The target is a thioesterase from Acinetobacter.

Target sequence: MEGCIVIKTLSSLQLSKVTRPISWGEMDLFGHLNNVHYFRYLEDARIAFLDQLNFFDNKLYCVILKNECEYKCSVEYPDQLTTIYYVTRVGNTSFCMLYEVFSEQQDTVVAIGKSVIVIVDPETMQKREIPAQFRDHLLKYMKEFQYEQYA

Starting binder sequence: MTEAELAADRALAPILAGEVAELNAALRRVEAEIQRVHDAMFAGSPGQAELNRREPELIEEDLELFHLYFDVRRELRQTLERVEAGERERRQ

Every structure and every effect on binding described here is predicted by computation, not measured.

The first candidate carries F70V, in the binder's second helix, and ranks about level with the starting design. Phe70 rests against the target's Phe102, Ser103, Glu104 and Asp107, while the smaller valine keeps Phe102 and Asp107. Elsewhere, binder Phe42 gains contact with target Lys8. A smaller hydrophobic side chain seems adequate here, but it brings no advantage, so Phe70 stays.

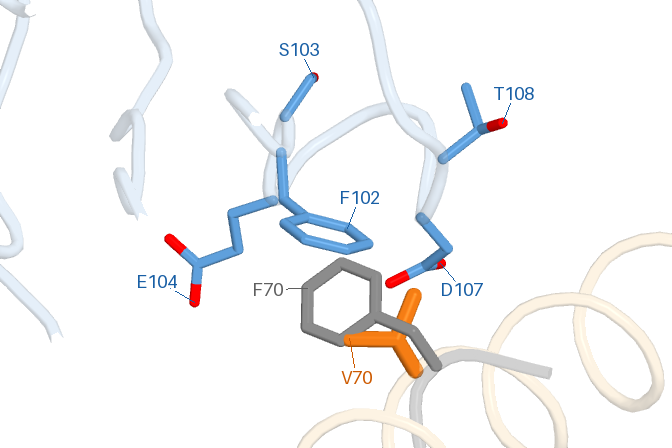
F70V, with the old side chain in gray, the new one in orange, and target Phe102, Ser103, Glu104, Asp107 and Thr108 in blue. Only one of the repeated predictions is pictured each time, with dashes for its possible hydrogen bonds; the text goes by what most predictions agree on, which may be fewer bonds.

The replacement E55A, also in the second helix, is predicted to weaken binding. Glu55 forms a salt bridge with target Lys140 and a hydrogen bond to target Tyr141. Alanine's methyl group can make neither and finds no lasting contact, which probably explains the loss.

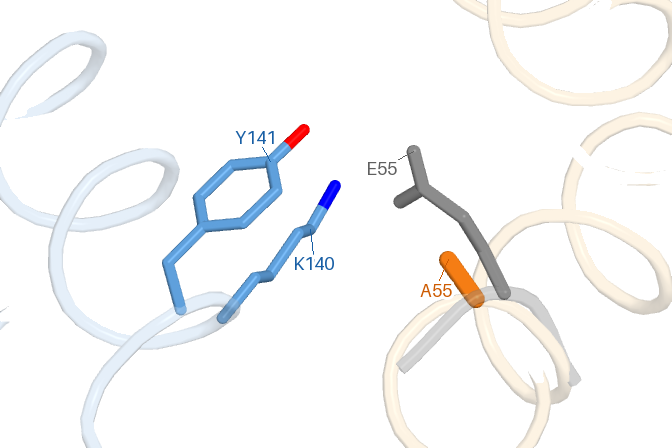
E55A beside target Lys140 and Tyr141.

With A21D, in the first helix, predicted binding is essentially unchanged. Neither alanine nor aspartate holds a contact with the target, so the added charge appears to lie outside the interface. The starting design remains the best design so far.

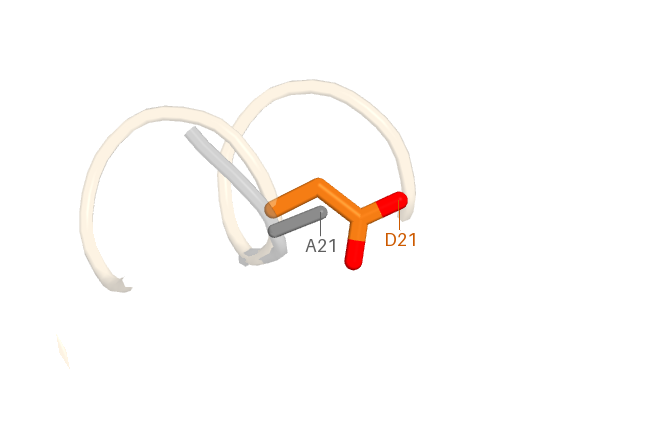
A21D, with no target residue near enough to be drawn.

The next candidate, M41V in the first helix, also ranks about the same. Methionine and valine each only graze target Lys140. The neighboring binder residue Phe42 gains contact with target Asn54, to no clear benefit, and the replacement is set aside.

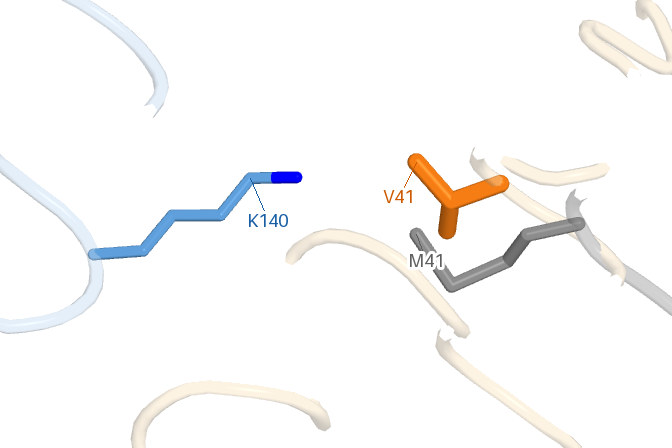
M41V near target Lys140.

R74A, in the second helix, is predicted to impair binding severely. Arg74 donates a hydrogen bond to the backbone of target Asp107, in a loop. Alanine has neither the reach nor a side-chain donor, and the binder can no longer be placed on the target with confidence. This suggests that Arg74 anchors the helix to the loop.

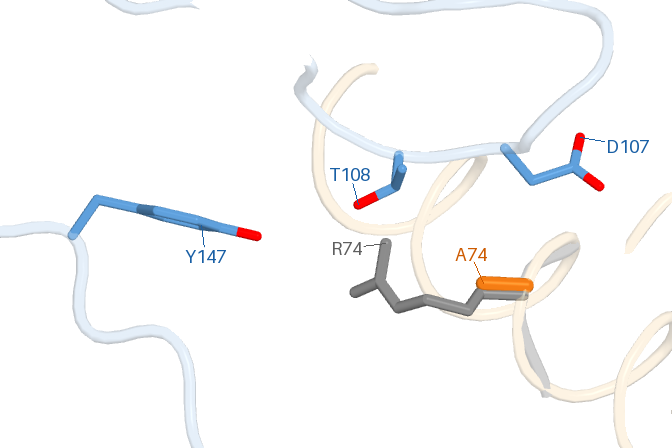
R74A laid onto the earlier design's pose, with target Asp107, Thr108 and Tyr147.

A candidate with F70E ranks far lower than the best design so far. It yields no reliable model of the complex, so the cause must be inferred from the old contacts. Glutamate would put a negative charge against the target's aromatic Phe102 and near its acidic Glu104 and Asp107. Since valine is tolerated here, charge is a likelier problem than loss of the ring.

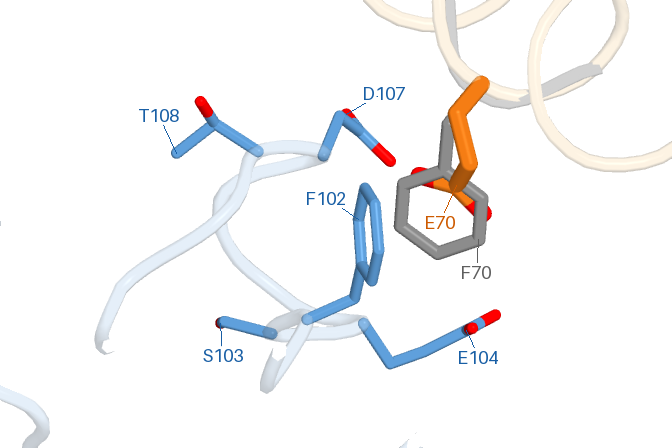
F70E laid onto the earlier design's pose, with target Phe102, Glu104 and Asp107.

In the first helix, D39S makes little difference to predicted binding. Aspartate only brushes target Thr9, and serine has no steady partner, so there seems to be little to lose. Asp39 is retained.

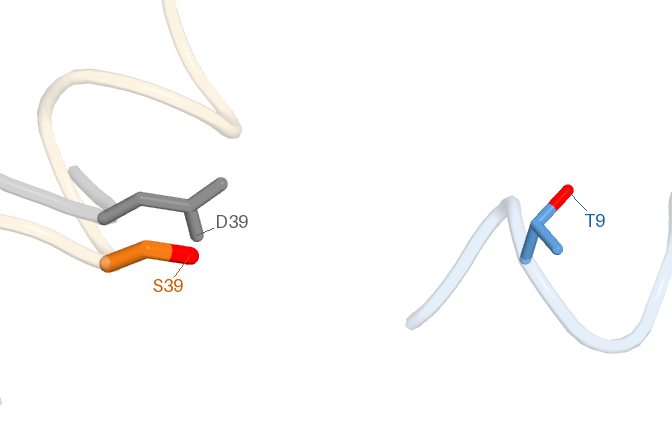
D39S near target Thr9.

The candidate carrying E55W ranks on a par with the best design so far and is not adopted. Tryptophan gives up the salt bridge to target Lys140 and the hydrogen bond to target Tyr141, but lies against that tyrosine instead. Comparison with alanine suggests that packing can stand in for the polar contacts, whereas simply removing them is costly in this design.

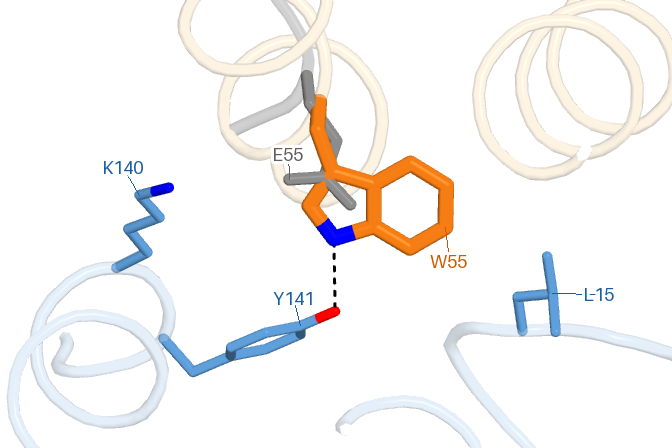
E55W with target Leu15, Lys140 and Tyr141.

With H67Y, in the second helix, the binder is predicted to bind worse. His67 hydrogen-bonds to Tyr86 and Glu100 on the target's strands. The longer tyrosine may not fit this polar arrangement, although the candidate's placement is too uncertain to show what it does instead.

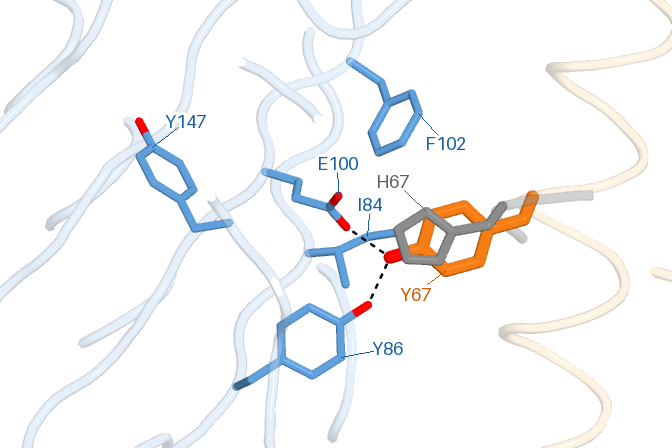
H67Y among target Ile84, Tyr86, Glu100 and Phe102.

The adjacent replacement F66I is predicted to weaken binding greatly. Phe66 lies across the target's strands, touching Lys17, Thr82, Ile84 and Phe102; with isoleucine, no dependable binding arrangement emerges. Hydrophobicity alone appears insufficient, perhaps because a shorter, branched side chain cannot cover the same surface as a flat ring.

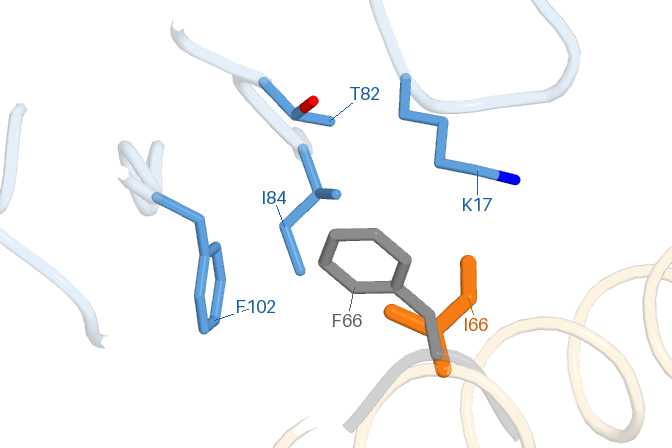
F66I laid onto the earlier design's pose, with target Lys17, Thr82, Ile84 and Phe102.

R73K, in the second helix, leaves the ranking about where it is. Lysine preserves arginine's salt bridges to target Glu104 and Asp107 and its packing against Asp107, but loses the hydrogen bond to the Glu104 backbone. Binder Glu31 and Gln35 also gain contacts with target Gln14 and Ser11, respectively. Positive charge seems to be the main need beside this acidic loop. The starting design is still the best design so far.

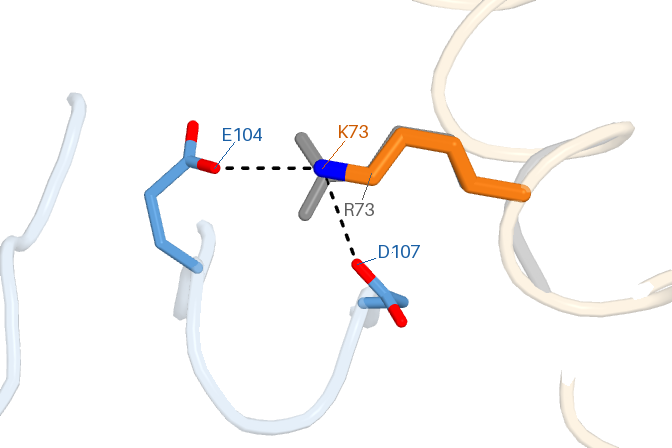
R73K facing target Glu104 and Asp107.

The replacement E60W, in the second helix, is predicted to improve binding. Glu60 touches target Lys143 and forms a salt bridge with it. Tryptophan still touches that lysine and extends to target Tyr86 and Tyr141. The broad indole ring suits these aromatic neighbors, and its packing apparently outweighs the loss of both this salt bridge and the one between binder Glu55 and target Lys140. E60W is carried forward.

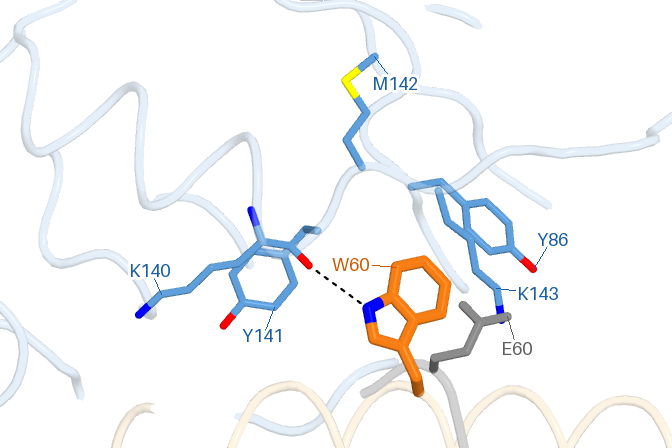
E60W with target Tyr86, Lys140, Tyr141, Met142 and Lys143.

Adding I34S, in the first helix, gives a candidate that ranks higher. Ile34 sits against target Leu15, which serine scarcely reaches, so the local contact does not explain the gain. The binder shifts, however: its His38 now hydrogen-bonds to the backbone of target Gln52, and its Phe42 meets target Leu53 and Asn54, while its Glu55 loses the hydrogen bond to target Tyr141. The smaller side chain may let the first helix settle more favorably. This candidate becomes the best design so far.

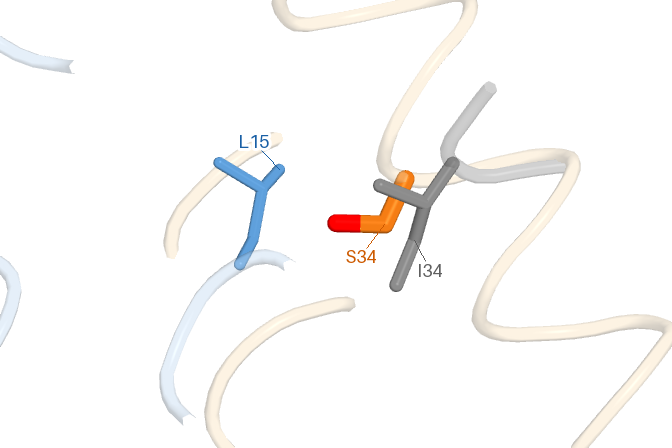
I34S beside target Leu15.

H67Y, now made alongside Trp60 and Ser34, again ranks lower. This time tyrosine can be modelled, lying against target Ile84, Glu100 and Phe102. It keeps a hydrogen bond to Glu100 but lacks histidine's bond to target Tyr86. Extra packing seems not to make up for the fit of the smaller polar ring, and His67 stays.

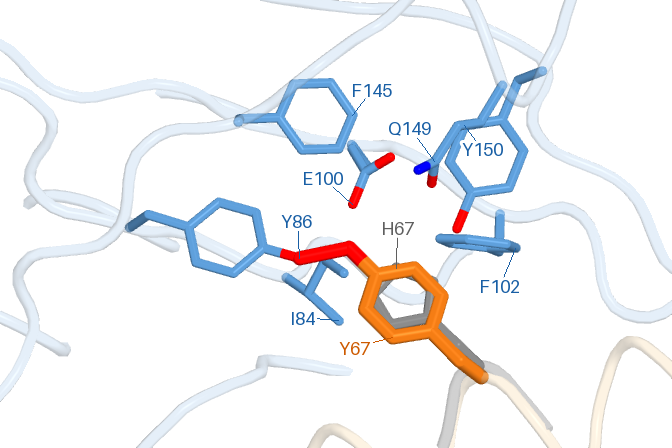
H67Y with target Ile84, Tyr86, Glu100 and Phe102.

S34R is predicted to strengthen binding. Where serine only skims target Leu15, arginine packs against it and hydrogen-bonds to target Ser16 and Tyr141. Binder Ile59 also gains contact with target Lys140. Arginine's flexible hydrocarbon stem probably restores the packing that isoleucine offered, while its polar tip reaches partners that neither isoleucine nor serine engages. Arg34 is kept.

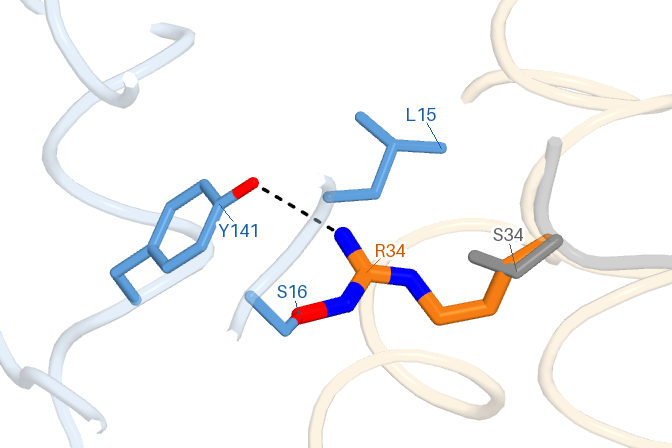
S34R with target Leu15, Ser16 and Tyr141.

A candidate adding M41V to Arg34 and Trp60 is predicted to bind better, and it becomes the best design so far. Both methionine and valine make only glancing contact with target His137 and Lys140, so the contacts do not explain the result. The same replacement is neutral in the starting design, which suggests that its effect depends on the other replacements.

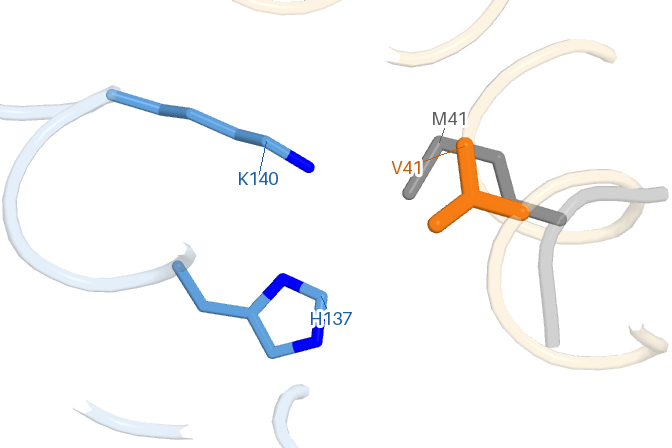
M41V near target His137 and Lys140.

The best design overall combines I34R, M41V and E60W. It ranks far higher than the starting design, and its interface is predicted with confidence.

Final binder sequence: MTEAELAADRALAPILAGEVAELNAALRRVEAERQRVHDAVFAGSPGQAELNRREPELIWEDLELFHLYFDVRRELRQTLERVEAGERERRQ

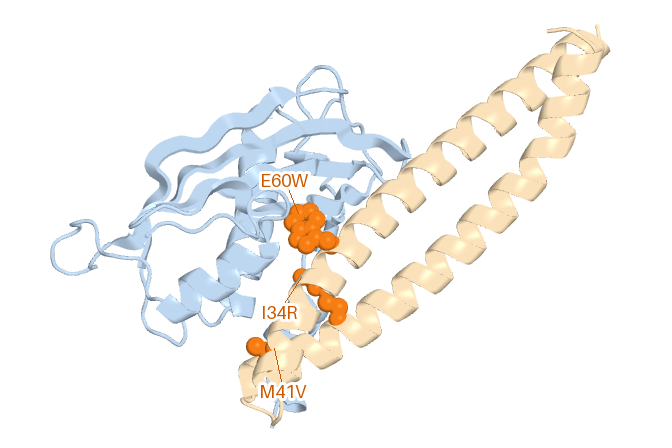
The whole final complex, with the target in pale blue, the binder in pale orange and the side chains that differ from the start as orange spheres.

Against this target, the predictions favor a second helix that covers the strands and grips the adjoining acidic loop. On the binder, this means a phenylalanine ring at position 66, a hydrogen-bonding histidine at 67 and a hydrophobic side chain at 70, where phenylalanine or valine serves. Position 73 accepts arginine or lysine opposite target Glu104 and Asp107, and position 74 favors arginine to reach the loop's backbone.

Around target Tyr141, the predictions favor tryptophan at binder position 60 and arginine at 34, both of which combine packing with hydrogen bonding in the final model. Valine at 41 helps in their company, and glutamate and tryptophan serve about equally at 55 in the starting design. The replacements to avoid are those predicted to weaken binding: alanine at 55, tyrosine at 67 and, above all, isoleucine at 66, glutamate at 70 and alanine at 74.